Client: Which residue stands out at this site?

Consultant: An aspartate on the target's last strand, where the heavy-chain loops of the starting antibody converge.

Client: The target is a DUF3343 domain-containing protein from Bacillota, or possibly one domain of it: MYILIGSVTTATRLKKAAEKIIGFPAYVVHTPSALNQGGCSYSVRVDDRALNEIRKIAGDNEIPIRRIYIERTVNGERVYDVVS

The starting design is an antibody Fv: VH: QVQLQESGPGLVKPSETLSLTCTVSGGSISSSGYSWGWIRQPPGKGLEWIGSIYSGGITLYNPSLKSRVTISVDTSKNQFSLKMNSMTAADTAVYYCARYNGRVRPGTGTNDGLRFDYWGQGTLVTVSS VL: QSALTQPPSVSGAPGQRVAISCTGSSANINEGNPVHWYQQLPRTAPKLLIYGNSKRPSGVPDRFSGSQSGTSASLVITGLQPEDEADYFCQSTDQRLIAEVFGTGTKVTVL

Predicted complex (target, then binder):
Amino acid sequence: MYILIGSVTTATRLKKAAEKIIGFPAYVVHTPSALNQGGCSYSVRVDDRALNEIRKIAGDNEIPIRRIYIERTVNGERVYDVVS
Amino acid sequence: QVQLQESGPGLVKPSETLSLTCTVSGGSISSSGYSWGWIRQPPGKGLEWIGSIYSGGITLYNPSLKSRVTISVDTSKNQFSLKMNSMTAADTAVYYCARYNGRVRPGTGTNDGLRFDYWGQGTLVTVSS
Amino acid sequence: QSALTQPPSVSGAPGQRVAISCTGSSANINEGNPVHWYQQLPRTAPKLLIYGNSKRPSGVPDRFSGSQSGTSASLVITGLQPEDEADYFCQSTDQRLIAEVFGTGTKVTVL
């Protein structure tokens, strides 16, 4: 799952806040180019099962989430499904 | 063509749980890339998003409602459902089910955001003693 | 809570142009966060009218157009017809609430 944020500083804030609470590792990554709209250069990558905990943590820490995508492989091709 | 139809009780007593079902025809609820959601509209008022379920069971809920809301899927019946606890008169509304669209394929330049492309007819739910 | 503000009503004579504004904040209307529009005819369900700011689904006449600039979006109806009398709602994703939000709605009246 990719949580589109924007800045590396803000994405790092979400990663650090999430690692204290969720049972899954979180990574600050470059936003995939297919998903980068309007300056969303950095994302948090995390297990799909953490979605609702991540939304709560982001809300409690006033971290805006620009978009949420689930990565899938369809016929050997990578695609991204919008969930928020 | 995909069609959605709401079903459930039209009358719910205060403090009770609303249970609605949306039946999908002309397509599979298990199709990848779609989310399935609930929206409500109080009589004479605007639209409020309740929540959605992405293919495979990942749920998102409106933060203002999430403590009362559960959305689930029954793939064997091609249906998804809404349960909303602790109903009050403020929850009287027309309830719609809808399909969300938004798959991004790298290299196509298509990333148009999440929108509701098919809606059910709606069902009025009145909360009254 | 509604996060997107629309005028309560607009009106025009047949053949005229009407425009509907949708005003939000940087958290819900911004570059890369598209706005969608829905038409709701009397006593019917909403129907997707415009998506991705400006794209029309199949079957939507080209007299409907949309745009987005800054924290606002606009739906324009040219060549207004009696069947366009309906309620119109904008929608986007609120990036702070992490929720779908709709506009307050605009009733279009054809005189």
């Amino acid at each position: 799952m990719y949580i589109l944020i924007g800045s590396v500083t803000t994405a790092t804030r979400l990663k650090k806040a999430a690692e204290k609470i969720i049972g899954f590792p979180a990574y600050v990554v470059h936003t995939p180019s297919a998903l980068n709209q309007g300056g969303c250069s950095y994302s948090v990558r995390v297990d799909d099962r953490a979605l609702n905990e991540i939304r709560k943590i982001a809300g409690d820490n006033e971290i805006p989430i620009r978009r949420i995508y689930i990565e899938r492989t369809v016929n050997g091709e990578r695609v991204y499904d919008v969930v928020s | 063509q995909v069609q959605l139809q709401e079903s459930g009780p039209g009358l719910v007593k205060p403090s009770e749980t609303l249970s609605l079902t949306c039946t999908v025809s002309g397509g599979s609820i298990s199709s990848s890339g779609y989310s399935w959601g609930w929206i409500r509209q109080p009589p004479g008022k605007g639209l409020e998003w309740i929540g959605s379920i992405y293919s495979g069971g990942i749920t998102l809920y409106n933060p203002s409602l999430k403590s009362r809301v559960t959305i689930s899927v029954d793939t064997s019946k091609n249906q998804f459902s809404l349960k909303m606890n602790s109903m009050t008169a403020a929850d009287t509304a027309v309830y719609y089910c809808a399909r969300y669209n938004g798959r991004v394929r790298p290299g196509t330049g298509t990333n148009d955001g999440l929108r509701f492309d098919y809606w059910g007819q709606g069902t009025l739910v009145t909360v009254s003693s | 809570q509604s996060a997107l503000t629309q005028p309560p009503s607009v009106s025009g004579a047949p053949g005229q142009r009407v425009a509907i504004s949708c005003t939000g904040s940087s958290a819900n209307i911004n570059e890369g966060n598209p706005v969608h529009w829905y038409q709701q005819l009397p006593r019917t369900a909403p129907k997707l009218l415009i998506y991705g700011n400006s794209k029309r689904p199949s079957g939507v006449p080209d007299r409907f157009s949309g745009s987005q600039s800054g924290t606002s979006a606009s739906l324009v109806i040219t060549g207004l017809q009696p069947e366009d009398e309906a309620d119109y709602f904008c929608q986007s994703t609120d990036q702070r609430l992490i929720a779908e939000v709709f506009g307050t709605g605009t009733k279009v009246t054809v005189l």

How do they meet?

Consultant: Every structure and binding effect here is computed, and none is measured. H: and L: mark the antibody's heavy and light chains, while target residues have no prefix. Numbering runs sequentially along each chain, not by an antibody scheme.

That aspartate, D81, forms a salt bridge with H:R103 and hydrogen bonds with H:Y54 and the H:G33 backbone. On either side of it, CDR-H3 pairs backbone to backbone with the strand, H:G102 with V82 and H:V104 with Y80. CDR-H2 lies against the helix bearing D48, L51 and R55, and the light chain reaches I65, R66 and R67. Each trial is compared with the parent sequence, meaning the best design so far.

Client: What happens with H:P106V/L:T93S?

Consultant: Predicted binding is greatly reduced, so the starting design remains the parent sequence. In CDR-H3, H:P106 rests against A34, R78 and Y80. Valine adds a backbone hydrogen bond with R78 but leaves A34, while the CDR-L3 serine bonds to R67. The antibody also shifts, and H:Y54 loses D81. This trial alone cannot divide the blame between the changes.

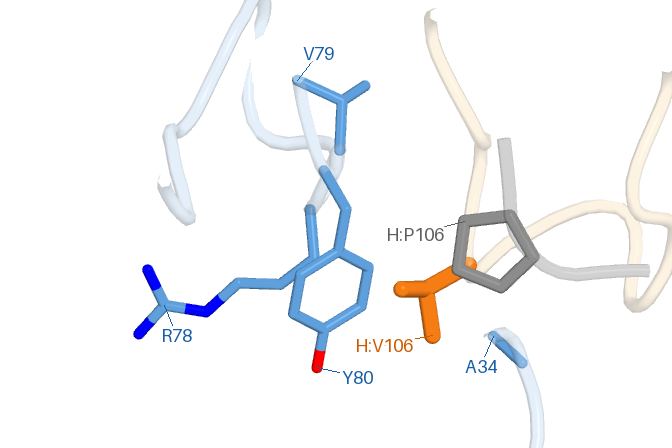
H:P106V near target A34, R78, V79 and Y80, with the old side chain gray, the new one orange and target residues blue. Only one of the repeated predictions is pictured each time, with dashes for its possible hydrogen bonds; a bond that most other predictions lack is treated as absent in the text.

Client: What about H:L60E?

Consultant: Predicted binding is essentially unchanged, and the change is not kept. This CDR-H2 leucine lies against L51, R55 and V83. Glutamate instead makes a salt bridge with R55 and a hydrogen bond to S84, in a shifted pose where H:Y54 leaves I70 and D81. The polar gains may simply offset the lost packing.

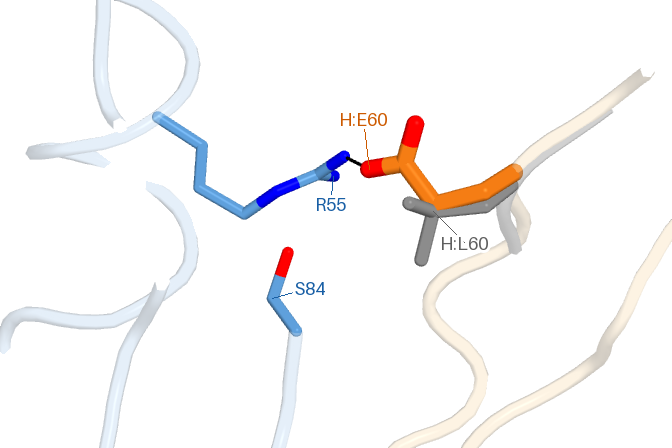
H:L60E with target R55 and S84, the old binder overlaid on the new pose.

Client: And H:G107K?

Consultant: The calculation has no real preference, so glycine stays. This CDR-H3 position has no lasting contact with the target, and lysine only grazes E77, probably too loosely for the opposite charges to matter.

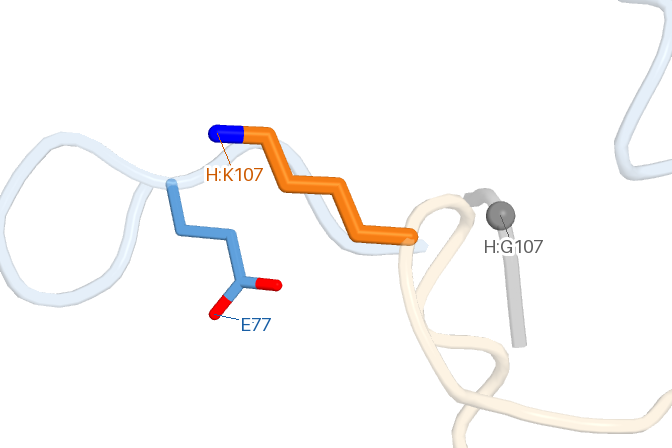
H:G107K beside target E77.

Client: How does H:L60D fare?

Consultant: Predicted affinity is about the same, and leucine is retained. Aspartate also trades the leucine's packing for a salt bridge with R55. Again the pose moves, with H:Y54 going from I70 and D81 to V82 and S84. Either acid seems to offer an alternative fit of similar worth.

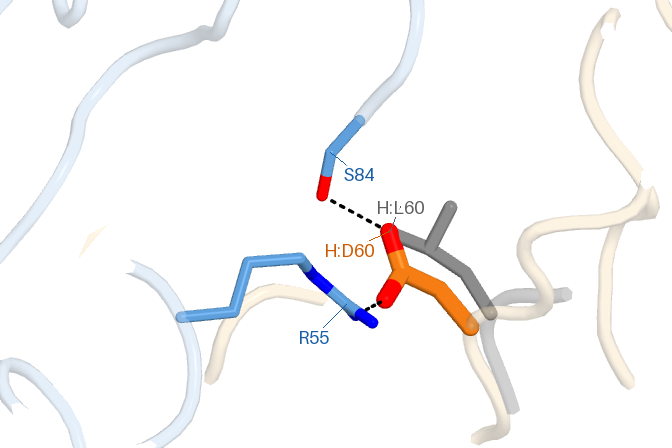
H:L60D with target R55 and S84, the old binder superimposed on the new pose.

Client: What does H:Y61M do?

Consultant: It is disfavored by the calculation and dropped. This CDR-H2 residue bonds to R55 through its backbone, and methionine does likewise. H:P63 and L:L97 even gain contact with R55, so the contacts do not explain the decline.

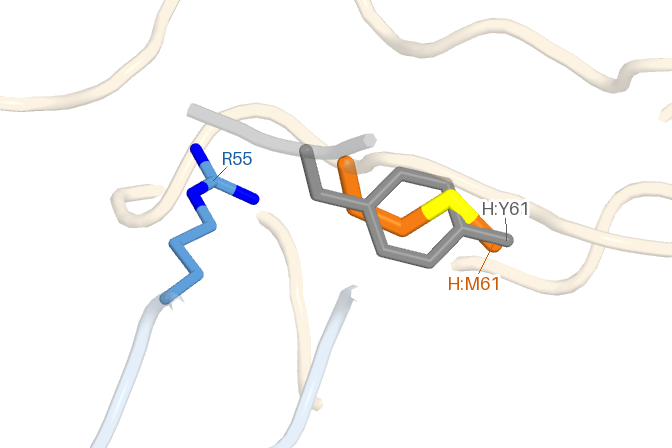
H:Y61M near target R55.

Client: What comes of H:S35T/H:S55P?

Consultant: Predicted binding stays level, and neither change is carried forward. In CDR-H1, threonine brushes V82 and V83 as lightly as H:S35 does. In CDR-H2, proline gives up only a faint contact with R72. Both positions appear marginal to the interface.

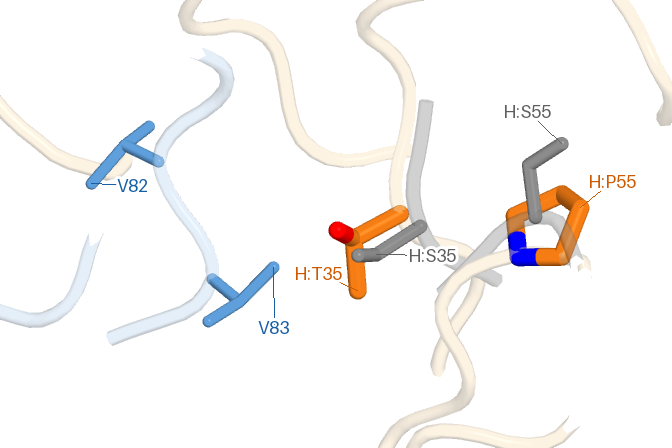
H:S35T/H:S55P with target V82 and V83.

Client: And H:I58Y?

Consultant: By the model, this design is far less likely to bind, and it is set aside. The CDR-H2 isoleucine sits against D48 and L51 on the helix. With tyrosine, the antibody cannot be placed reliably, so there are no new contacts to interpret. The ring may be too bulky for that spot.

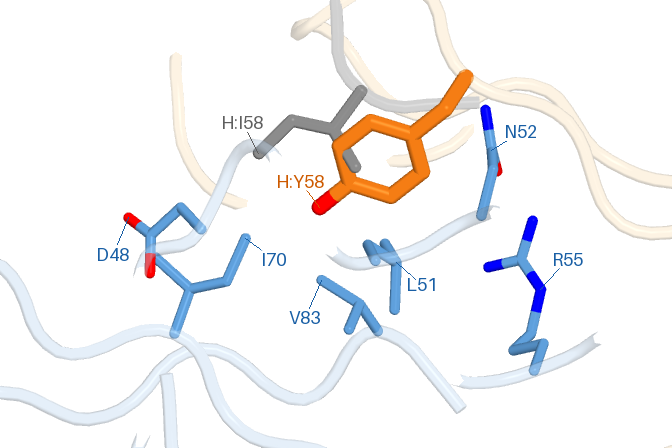
H:I58Y among target D48, L51, N52, R55, I70 and V83.

Client: What about L:T93S by itself?

Consultant: It leaves predicted binding about unchanged and is not adopted. Threonine skims R67 and S84, and serine skims only S84. That casts suspicion on H:P106V, or on the combination, for the loss in the first trial.

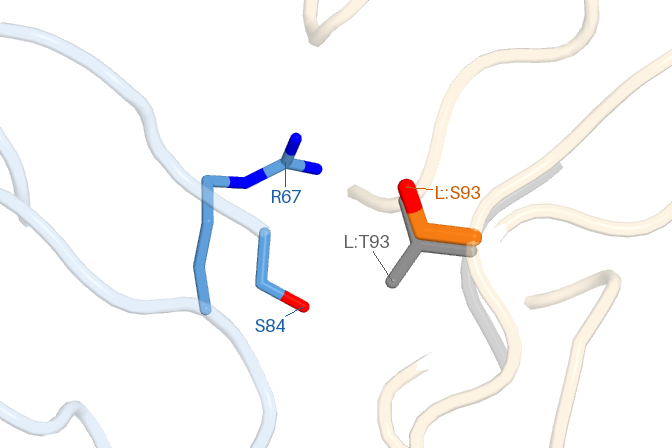
L:T93S near target R67 and S84.

Client: How about H:R105V/H:G107K?

Consultant: Predicted affinity hardly moves, so the parent sequence stands. Valine, like H:R105, only just reaches V79. The lysine now lies against E77 and forms a salt bridge, but the backbone bonds from H:T59 to N52 and H:Y61 to R55 disappear. Gains and losses may cancel.

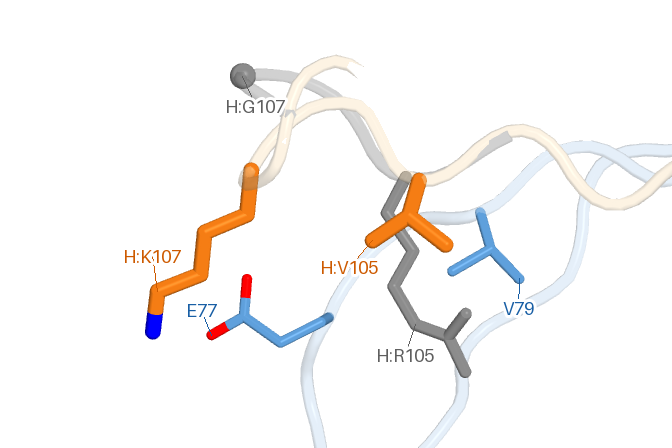
H:R105V/H:G107K with target E77 and V79.

Client: What is the effect of L:E31K?

Consultant: The calculation rates it about equal, and it is not kept. The CDR-L1 glutamate touches G38 and bonds to R66 through its backbone, whereas lysine retains only a glancing contact with R66. Tolerance of a charge reversal suggests that the acid contributes little.

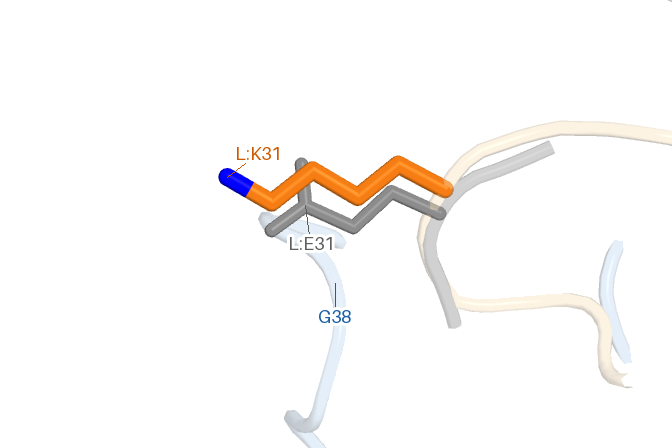
L:E31K beside target G38.

Client: And H:P106V/H:T110K?

Consultant: Predicted affinity is much lower, and the pair is discarded. Valine again gains the backbone bond with R78 and loses A34. Neither threonine nor lysine at H:110 engages the target steadily. Elsewhere, H:G102 loses its backbone pairing with V82 and H:L60 leaves L51. A disturbed fit of CDR-H3 along the strand is a plausible cause.

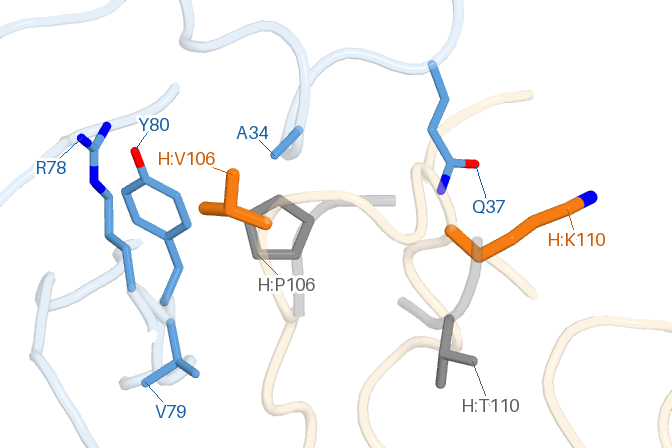
H:P106V/H:T110K with target A34, Q37, R78, V79 and Y80.

Client: What happens with H:G102D/H:N111Q?

Consultant: The calculation strongly disfavors it, so the parent sequence stays. Aspartate preserves the backbone pairing with V82 and adds packing there. Glutamine keeps the asparagine's hydrogen bond to Y69 and leans on that ring, but loses Q37. Replacing glycine may strain CDR-H3, or the longer amide may fit poorly; this trial cannot separate the two.

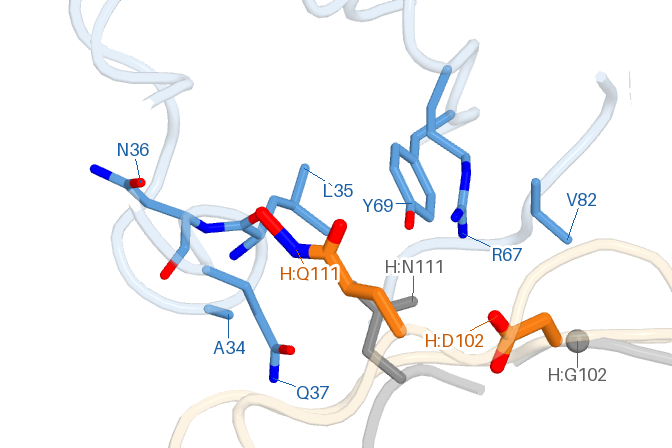
H:G102D/H:N111Q with nearby target residues, including Q37, R67, Y69 and V82.

Client: What about L:E31A?

Consultant: By the model, it is about as likely to bind, and glutamate remains. Alanine gives up the G38 contact and the backbone bond to R66, much as lysine does. Both variants suggest that these contacts are dispensable.

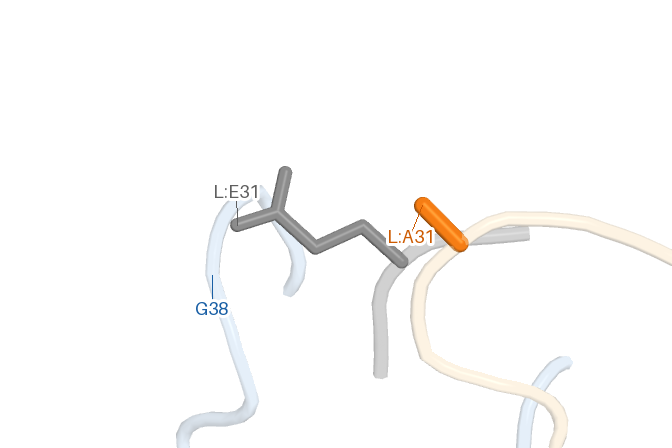
L:E31A beside target G38.

Client: How does H:R103V fare?

Consultant: Predicted binding is reduced, so arginine stays. It lies along V79 and pairs its charge with D81, while the short, neutral valine holds no stable contact. H:G33 also loses its bond to D81, suggesting that the arginine helps organize the loops around that aspartate.

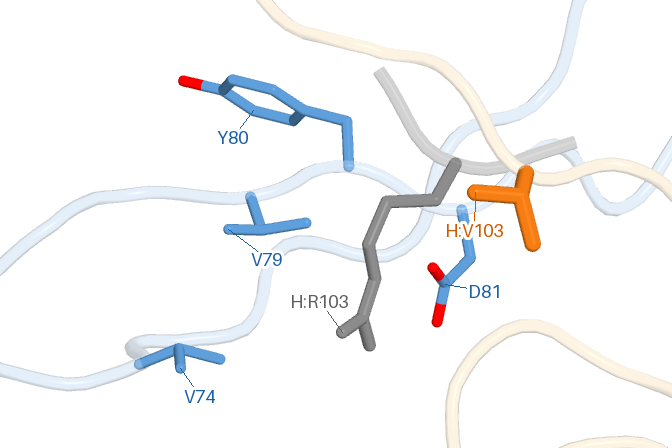
H:R103V with target V74, V79, Y80 and D81.

Client: And H:P106V/H:N111D?

Consultant: Predicted binding is improved, and this becomes the parent sequence. Aspartate at H:111 leaves Q37, forms a salt bridge with R67, and both bonds to and rests against Y69. Valine makes its backbone bond with R78 while keeping contact with A34, R78 and Y80. L:R96 also picks up P64.

Since the other designs containing H:P106V fare far worse, the aspartate's pairing with R67 is a tempting explanation. Neither change is tried alone, however, so the credit belongs to the pair.

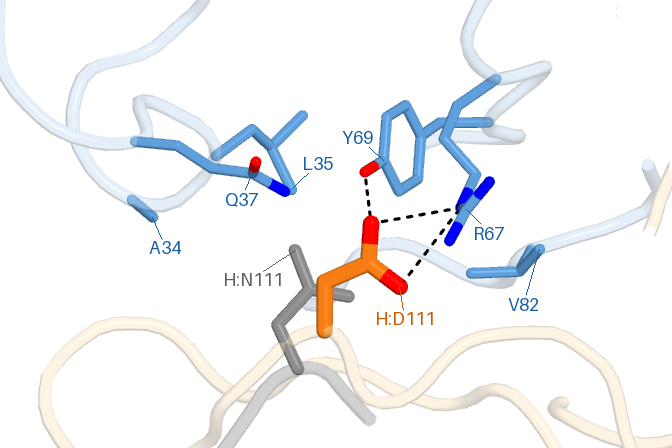
H:N111D with target A34, L35, Q37, R67, Y69 and V82.

Client: What does H:D111Y do?

Consultant: Predicted affinity is higher, making H:P106V/H:N111Y the parent sequence. Tyrosine gives up the salt bridge and the Y69 contacts to settle against R67 and V82. An aromatic ring can cover both an arginine side chain and a nonpolar valine, which may be worth more than a charge pair that competes with water. R67 also exchanges its hydrogen bond with L:N33 for one with the L:G32 backbone, and A34 contacts H:V104 in place of H:V106. Losing the contact between H:106 and A34 is therefore not always costly.

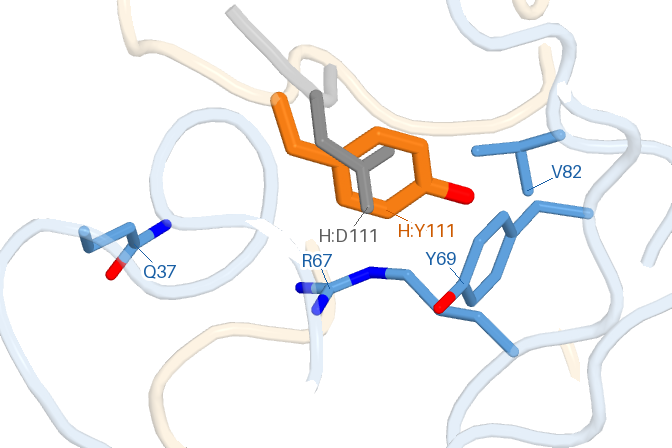
H:D111Y with target Q37, R67, Y69 and V82.

Client: What comes of H:G107K/H:L114I?

Consultant: This design is less likely to bind, by the model, and neither change is kept. Lysine, like glycine, finds no steady partner. Isoleucine at H:114 in CDR-H3 meets V82 and S84 as leucine does, though H:L60 loses S84 and A34 passes from H:V104 back to H:V106. H:G107K is neutral in the starting design, which hints that isoleucine's branching is the problem, but the background differs and the contacts offer no clear cause.

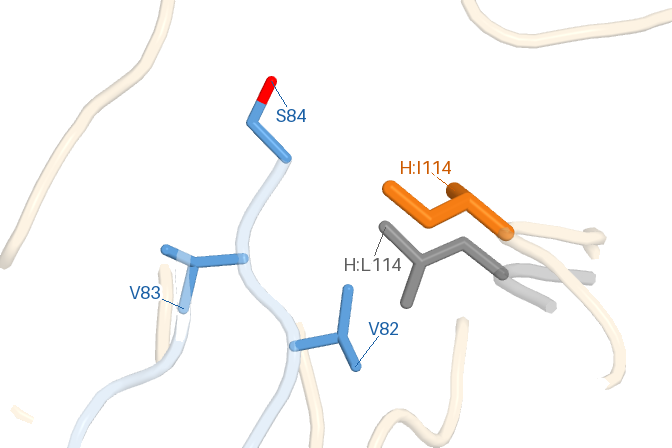
H:L114I beside target V82, V83 and S84.

Client: Which design is best overall?

Consultant: The one carrying H:P106V/H:N111Y. Its predicted binding is improved over the start, and its interface is modelled with moderate confidence. Its sequence is: VH: QVQLQESGPGLVKPSETLSLTCTVSGGSISSSGYSWGWIRQPPGKGLEWIGSIYSGGITLYNPSLKSRVTISVDTSKNQFSLKMNSMTAADTAVYYCARYNGRVRVGTGTYDGLRFDYWGQGTLVTVSS VL: QSALTQPPSVSGAPGQRVAISCTGSSANINEGNPVHWYQQLPRTAPKLLIYGNSKRPSGVPDRFSGSQSGTSASLVITGLQPEDEADYFCQSTDQRLIAEVFGTGTKVTVL

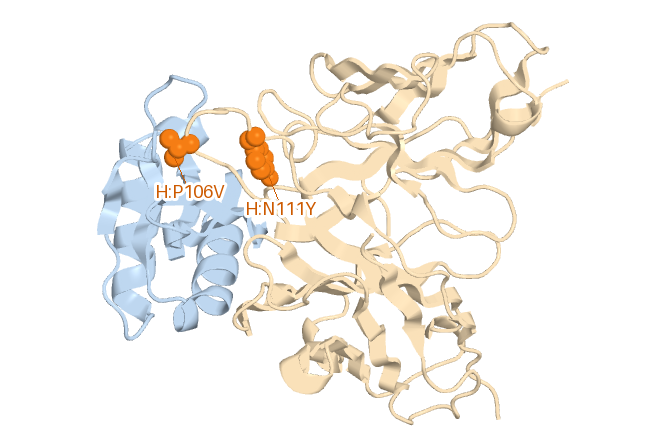
The whole final complex, with the target pale blue, the binder pale orange and the H:P106V/H:N111Y side chains as orange spheres.

Client: What does this target want from a binder?

Consultant: The predictions favor a CDR-H3 that pairs with the backbone of Y80 and V82 through H:V104 and H:G102, with a long, positive arginine at H:103 and the H:Y54 side chain meeting D81. They favor an aromatic ring at H:111 against R67 and V82, at least alongside valine at H:106, and retaining leucine at H:114. At the helix they prefer a compact, nonpolar isoleucine at H:58, while H:60 accepts leucine or an acid. On the light chain, L:Q95 and L:I98 hold I65, R66 and R55, although no trial varies them.

The predictions argue against tyrosine at H:58, methionine at H:61, valine at H:103 and the H:G102D/H:N111Q pair, and they disfavor both designs that combine H:P106V with the original H:N111. Changes at L:31, L:93 and H:107 make little difference alone. New salt bridges to R55 or E77 bring no net predicted gain, so weigh any added charge against the contacts it displaces.